Q: What is the target?

A: It is a VOC domain-containing protein from Actinomycetes, possibly just one domain of it. The binder is a 78-residue minibinder.

Q: These are the sequences.

Target: MAVGRLRAVAVDCADPVALADFWVRVAGAETVFSSPQFVALNAGGMWVTLVRVAEYAPPTWPDGDRPKQFHFDLSVDDLDAAEAEAVALGAVKAAEQPAPDRWRVFLDPAGHPFCLSTQIPD

Starting binder: SKRDLRYIKKAKKDVKKMTAEEAFDWALYGEAQQGFIEMAEAYEDTADDFSYENFKEMLLDYIEHLEKFYEREIKKNQ

In silico complex, binder last:
């Protein structure tokens, strides 16, 4: 038996409302509650809370002192179409792409790395 | 879940009876759900003009949004 059930992820950011707008559009998350300091999203039954922190410092991945540690993976059918849409919504494509025919790495507006991938089981 | 809806309905009744300061303490230190704790911490740490009364209003708004969300989710599974 597992110790618990994975039900929520908290994401630190400077502007929860702006970050929520991105994730609603990119990942189809639903805004359940919104305020300047805190937004609660629900994505397919998973809670994703966006939490304003003072003096927010984004990850510096792929370089620098603040590496990525966790990131979201989004399942997509067509990498080129999905990339174009994500970039139009504010994603920044990472400079290094180890496997660009299978998955691609981007930064969200808060600087968090995330992937678009055709390799995730549904 | 039905359990989540029962919790939120009770939280709504309880918070409405609290003073604003009691509501903040309940969210941060009481038996509140994790999202309420996170909201209280973010508000305390980052709000420009901290107000217990404004926080209580936010908390009740969040509670009411959660109530509607859980009601909808239960209907989906019927």
């Amino acid at each position: 038996m597992a110790v618990g059930r994975l039900r929520a992820v908290a994401v630190d950011c400077a502007d929860p409302v702006a970050l929520a707008d991105f994730w609603v559009r990119v990942a189809g998350a639903e805004t359940v509650f919104s305020s300047p300091q805190f937004v609660a999203l629900n994505a397919g039954g998973m809670w994703v809370t966006l939490v304003r922190v003072a003096e927010y410092a984004p990850p510096t991945w792929p370089d620098g002192d603040r590496p990525k540690q966790f990131h979201f993976d989004l399942s997509v059918d067509d990498l080129d179409a999905a990339e174009a849409e994500a970039v139009a919504l504010g994603a920044v494509k990472a400079a290094e792409q180890p496997a660009p025919d299978r998955w691609r790495v981007f930064l969200d507006p808060a600087g968090h790395p995330f992937c678009l991938s055709t390799q995730i089981p549904d | 879940s039905k359990r989540d809806l029962r919790y939120i309905k009770k939280a709504k009744k309880d918070v409405k009876k609290m003073t604003a300061e009691e509501a903040f303490d309940w969210a941060l230190y009481g038996e509140a759900q994790q999202g309420f704790i996170e909201m209280a911490e973010a508000y305390e740490d980052t709000a420009d003009d901290f107000s217990y009364e404004n926080f209580k209003e936010m908390l009740l708004d969040y509670i009411e949004h959660l109530e509607k969300f859980y009601e909808r989710e239960i209907k989906k599974n019927q």

Where do they meet?

A: Mainly on target strands carrying Val32, Phe33, Phe38, Ala40 and Trp47, with Glu30 and several loop residues nearby. The binder faces them with its third and fourth helices. All structures and binding effects here are model predictions, with no measurement behind them.

Q: What do Tyr62Leu and Leu66His do to the starting binder?

A: In the fourth helix, Tyr62 rests against target Phe33, Phe38 and Ala40, and Leu66 against target Trp47. Predicted affinity falls. Leu62 no longer reaches Ala40, while His66 touches target Val32 and Trp47. A smaller side chain and a more polar one may both suit this greasy surface less well.

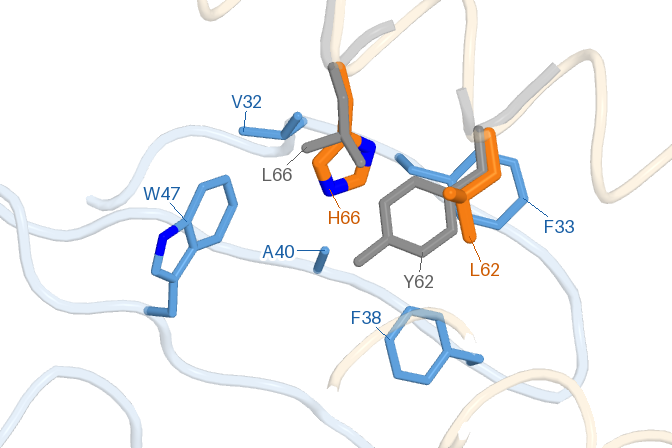
Tyr62Leu and Leu66His by target Val32, Phe33, Phe38, Ala40 and Trp47, with old side chains gray, new ones orange and target residues blue. These views use one predicted model apiece and draw its polar contacts as dashes; the text counts only contacts that most of the models share.

Q: And Asp61Ser with Phe69Met?

A: Asp61 touches target Phe33, and Phe69 nestles among target Glu30, Val32, Asn42 and Trp47. The pair is predicted to destabilize the complex greatly. No reliable binding arrangement emerges. Flexible methionine may be a poor substitute for a flat ring, though Ser61 could share the blame.

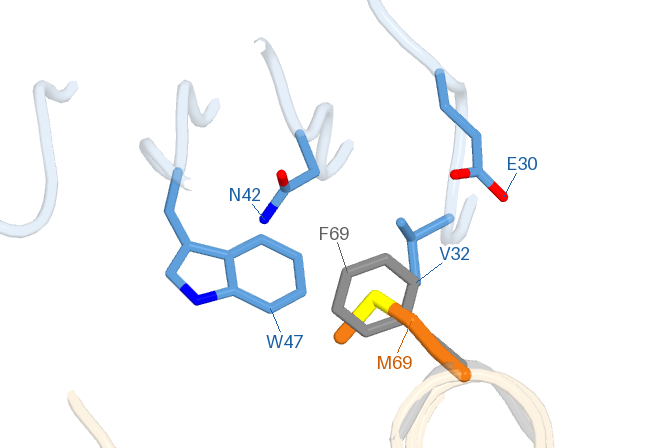
Phe69Met, overlaid on the earlier pose, with target Glu30, Val32, Asn42 and Trp47.

Q: What about Ala42Tyr and Leu66Tyr?

A: Ala42, in the third helix, meets target Gln37, and Leu66 meets target Trp47. This mutant is predicted to be very harmful. Its placement is uncertain, perhaps because the added rings need more room than the interface offers.

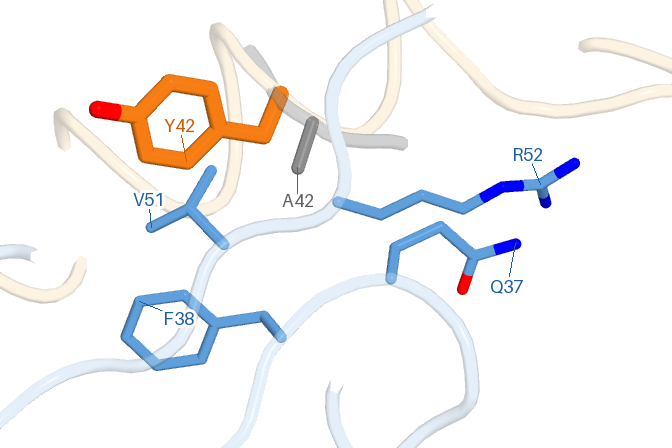
Ala42Tyr beside target Gln37, Phe38, Val51 and Arg52.

Q: How do Met39Phe and Tyr62Phe fare?

A: Met39, in the third helix, shares target Phe33 and Phe38 with Tyr62, which also reaches target Ala40. Predicted affinity is about unchanged, so the starting binder remains the current lead. Both new rings keep those partners, suggesting that the tyrosine's hydroxyl is dispensable.

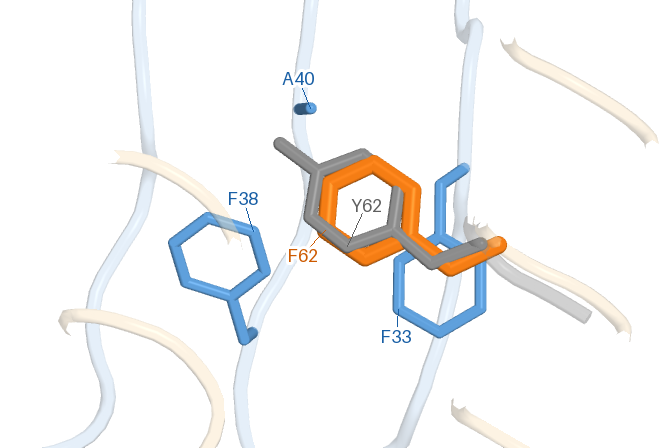
Tyr62Phe with target Phe33, Phe38 and Ala40.

Q: What happens with Gly35Trp and Thr46Asp?

A: Gly35, in a loop, grazes target Phe38, while Thr46, in the third helix, lies against target Arg52, Val53 and Ala54. Predicted affinity falls steeply. The binder finds no convincing position. Tryptophan may crowd the loop, or aspartate may be a poor match for the nonpolar valine and alanine.

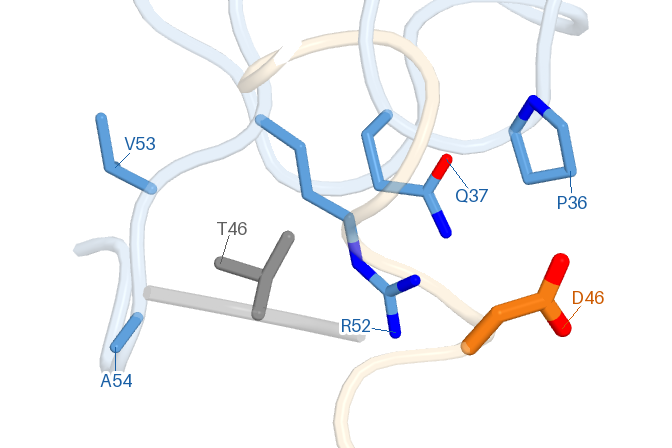
Thr46Asp, overlaid on the earlier pose, near target Gln37, Arg52, Val53 and Ala54.

Q: And His65Arg with Leu66Glu?

A: These fourth-helix neighbors cover target Val32 and Trp47, respectively. The swaps are predicted to destabilize the complex severely. There is no dependable pose to inspect, but burying charges against nonpolar side chains is usually costly.

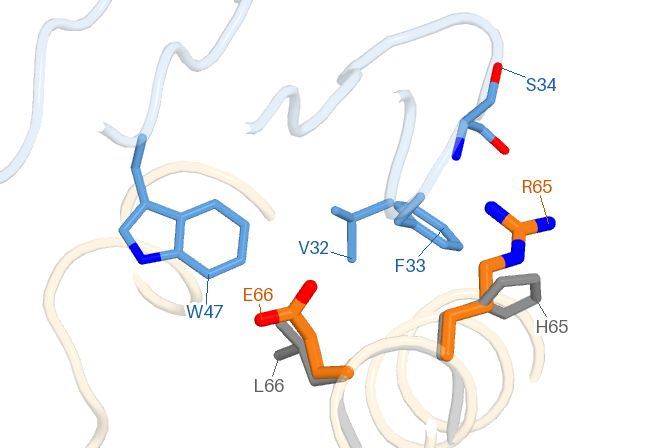
His65Arg and Leu66Glu, overlaid on the earlier pose, near target Val32, Phe33 and Trp47.

Q: What of Phe69Ile and Arg72Ile?

A: Phe69 sits among target Glu30, Val32, Asn42 and Trp47, and Arg72, further along the helix, forms a salt bridge with that glutamate. Together the swaps are predicted to be very harmful. The docking becomes unreliable, plausibly because isoleucine supplies neither the ring's breadth nor the arginine's charge.

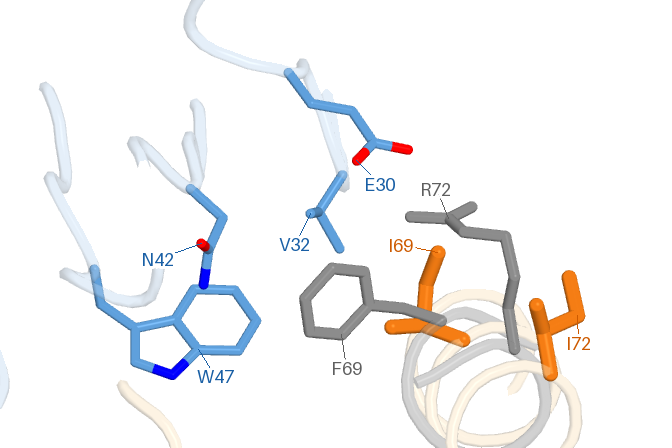
Phe69Ile and Arg72Ile by target Glu30, Val32, Asn42 and Trp47.

Q: How about Gln34Phe and His65Gln?

A: Gln34, in a loop, has no consistent partner, and His65 touches target Val32. Predicted affinity rises, and this mutant becomes the current lead. Phe34 settles against target Trp47, and Gln65 keeps Val32. Binder Tyr70 gains a hydrogen bond to Trp47, and binder Asp4 a salt bridge to target Arg7. Binder Glu38 shifts to target Val51, giving up target Phe38 and a hydrogen bond to target Thr49. Extra aromatic packing is a plausible cause, though neither swap is tested alone.

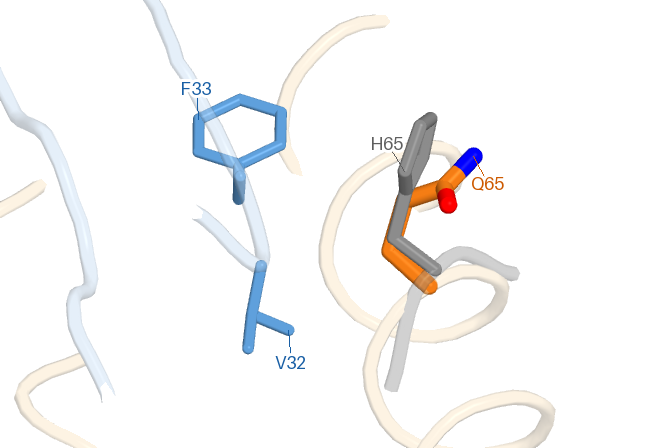
His65Gln beside target Val32 and Phe33.

Q: On that lead, what do Ala47Leu and Tyr62Ile do?

A: Loop residue Ala47 only brushes target Gln37, while Tyr62 spans target Phe33, Phe38 and Ala40. They are predicted to destabilize the complex strongly. Leu47 makes fuller contact with Gln37, but Ile62 misses Ala40, and the Asp4 salt bridge and Tyr70 hydrogen bond disappear. Isoleucine probably cannot cover what the ring does.

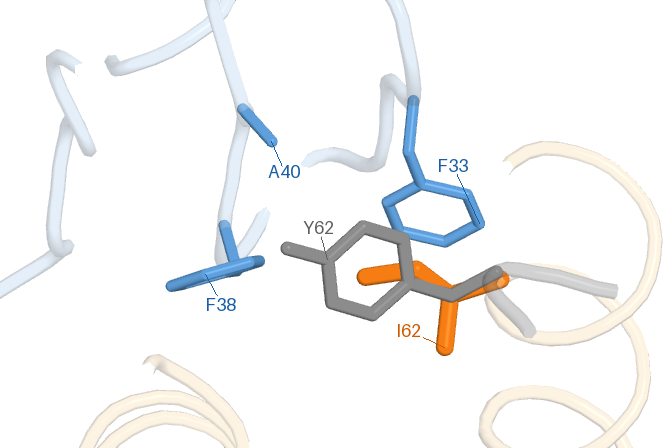
Tyr62Ile with target Phe33, Phe38 and Ala40.

Q: And Thr19Ser with Met58Glu?

A: Thr19, in a loop, has no regular target contact, and Met58, in the fourth helix, skims target Phe33, Ser35 and Gln37. The pair is predicted to be harmless but no real gain, so it is not kept. The new residues are just as peripheral, which may explain why a charge is tolerated.

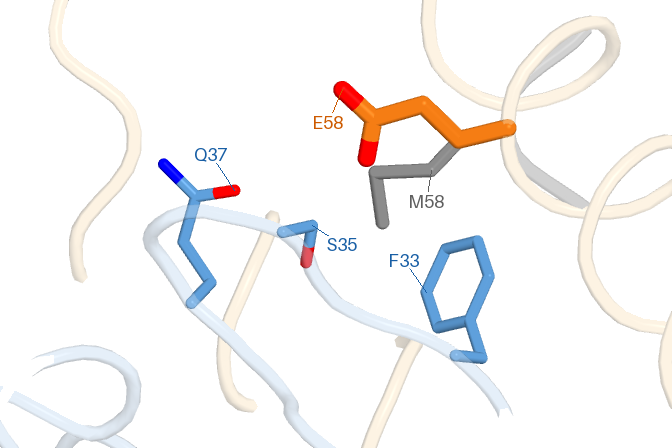
Met58Glu near target Phe33, Ser35 and Gln37.

Q: What comes of Ala32Gly and Gln33Glu?

A: Neither of these binder loop residues touches the target consistently. The swaps are predicted to stabilize the complex, and both join the current lead. Gly32 still has no partner, and Glu33 just grazes target Arg7. Charge attraction or a more pliable loop might contribute, but the contacts do not really explain the gain.

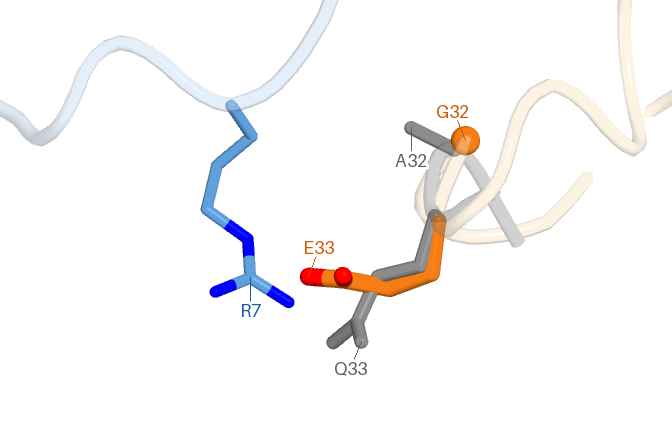
Ala32Gly and Gln33Glu with target Arg7.

Q: From there, what about Asp4Arg and Tyr62Phe?

A: Asp4, in the first helix, pairs with target Arg7, and Tyr62 covers target Phe33, Phe38 and Ala40. Predicted affinity falls sharply. Arg4 loses the salt bridge, while Phe62 keeps the tyrosine's partners. Since Phe62 is tolerated in an earlier mutant, suspicion rests on placing a positive charge near target Arg5 and Arg7.

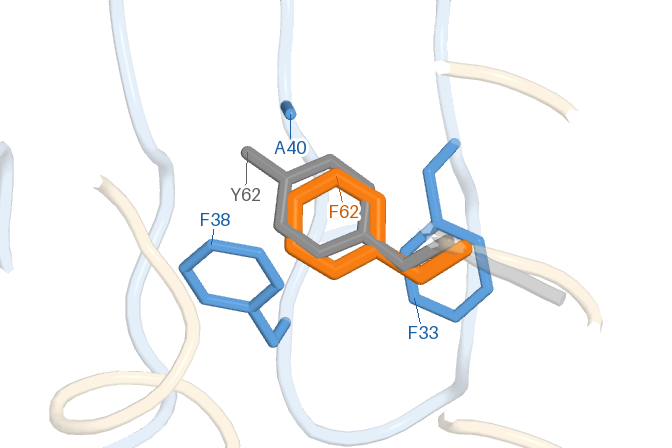
Tyr62Phe against target Phe33, Phe38 and Ala40.

Q: And Phe34Tyr with Tyr62Ile?

A: Phe34 leans on target Trp47, and Tyr62 on target Phe33, Phe38 and Ala40. This combination is predicted to be very harmful. Tyr34 has no stable contact, Ile62 retains only Phe33, and the Asp4 salt bridge goes. The added hydroxyl may fit poorly, but the lost ring at 62 could also account for the drop.

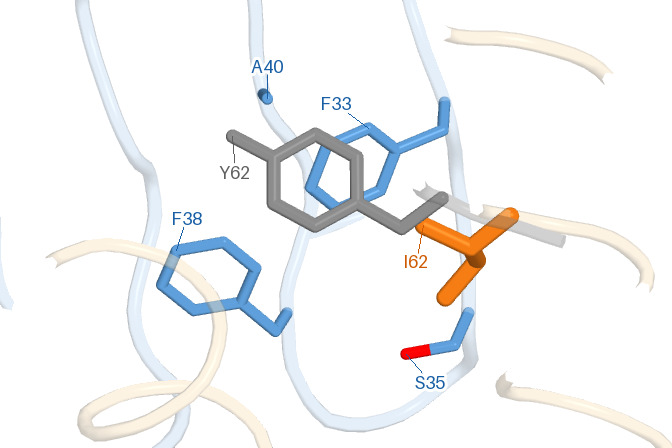
Tyr62Ile near target Phe33, Ser35, Phe38 and Ala40.

Q: What do Leu66Phe and Phe69Ile do?

A: Both original residues touch target Trp47, and Phe69 also meets target Glu30, Val32 and Asn42. A large fall in affinity is predicted. Phe66 reaches Val32 and Trp47, but Ile69 holds only Val32, and the Asp4 salt bridge is lost. A ring one turn away apparently cannot replace the one at 69.

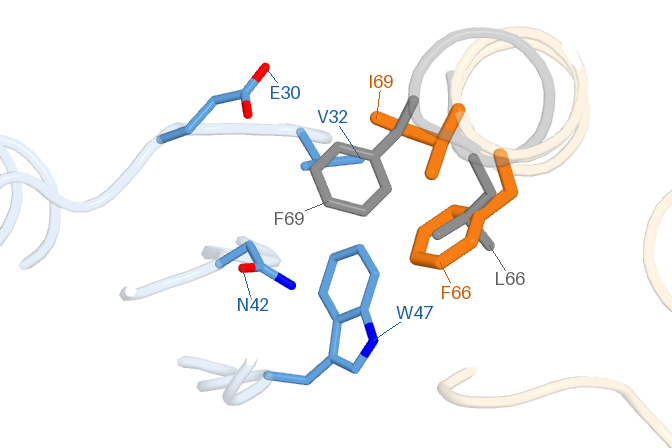
Leu66Phe and Phe69Ile with target Glu30, Val32, Asn42 and Trp47.

Q: How do Phe34Gln and Met39Leu turn out?

A: Phe34 contacts target Trp47, and Met39 target Phe33 and Phe38. The mutant is predicted to destabilize the complex greatly. Leu39 keeps both partners, but Gln34 leaves Trp47, and the Asp4 salt bridge and Tyr70 hydrogen bond vanish. That supports a role for Phe34, without clearing the leucine.

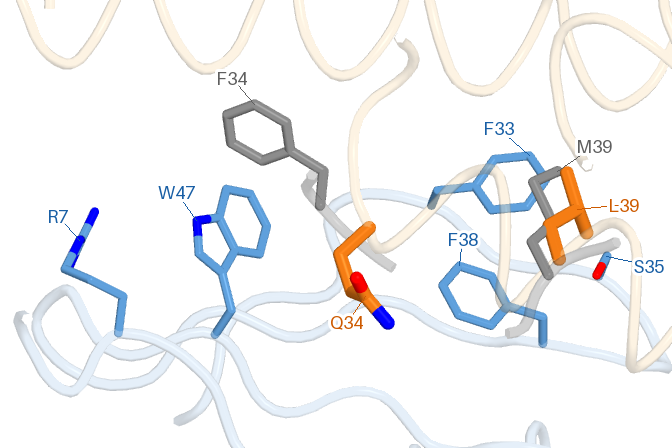
Phe34Gln and Met39Leu near target Arg7, Phe33, Phe38 and Trp47.

Q: And Asp4Glu with Thr46Ser?

A: Asp4 bridges to target Arg7, and Thr46 lies along target Arg52, Val53 and Ala54. Predicted affinity falls. Glu4 only skims target Arg5 and Arg7, and Ser46 keeps just Arg52. Even conservative swaps can matter, here perhaps through the acid's length or threonine's methyl group.

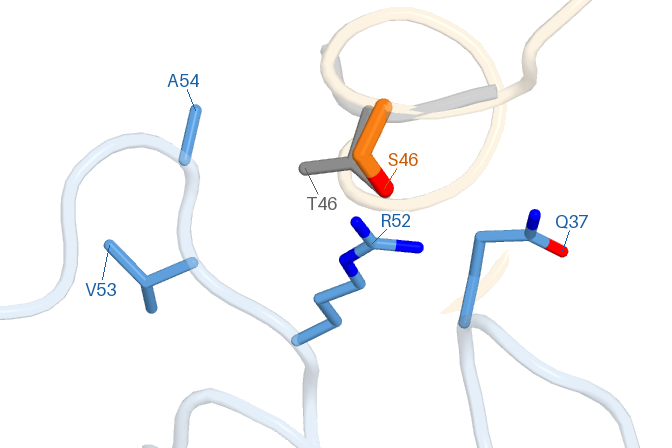
Thr46Ser beside target Gln37, Arg52, Val53 and Ala54.

Q: What about Ala42Gly and Tyr62Glu?

A: Ala42 sits against target Gln37, and Tyr62 across target Phe33, Phe38 and Ala40. They are predicted to be highly harmful. Gly42 makes only glancing contacts, and Glu62 keeps Phe33 alone. Glycine may loosen the helix, while glutamate brings charge to a nonpolar patch.

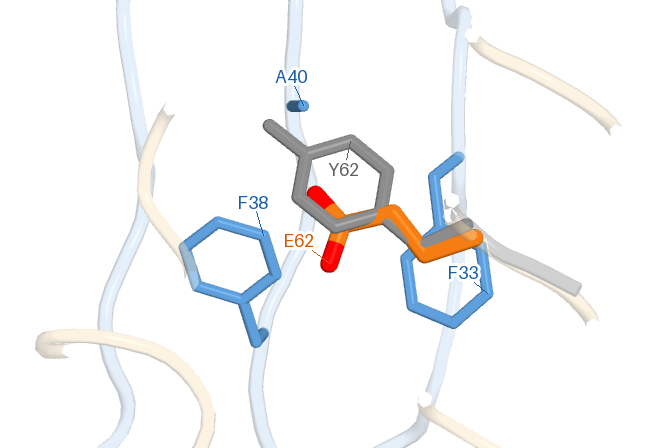
Tyr62Glu with target Phe33, Phe38 and Ala40.

Q: Which design is best overall?

A: The one carrying Ala32Gly, Gln33Glu, Gln34Phe and His65Gln. Its predicted affinity is far above the starting binder's, and its interface is modelled with confidence.

Final binder: SKRDLRYIKKAKKDVKKMTAEEAFDWALYGEGEFGFIEMAEAYEDTADDFSYENFKEMLLDYIEQLEKFYEREIKKNQ

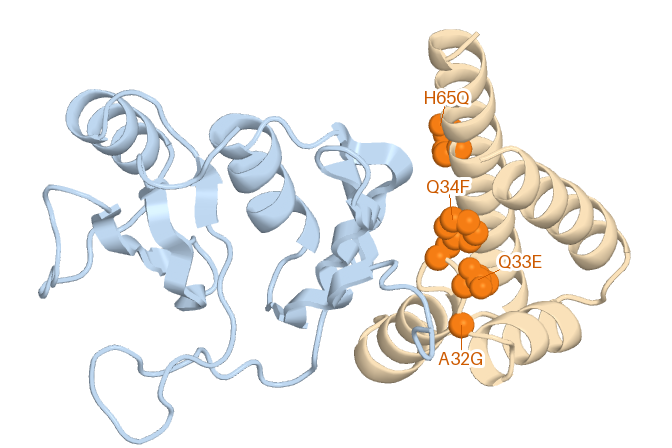
The final complex, with the target pale blue, the binder pale orange and side chains that differ from the start as orange spheres.

Q: What does this target want from a binder?

A: The predictions favor nonpolar, often aromatic, cover for its strands. Binder position 62 suits tyrosine, or probably phenylalanine, over target Phe33, Phe38 and Ala40, with methionine or phenylalanine alongside at 39. Binder Phe34, Leu66, Phe69 and Tyr70 gather around target Trp47, and binder Gln65 covers target Val32.

At the edges, they favor binder Asp4 opposite target Arg7, binder Arg72 opposite target Glu30, a small alanine at 42 and threonine at 46. They disfavor losing the rings at 34, 62 or 69, putting charge at 62 or 66, adding bulk at 35, 42 or 66, and placing arginine at 4. Because the swaps come in pairs, each of these single-position preferences remains an inference.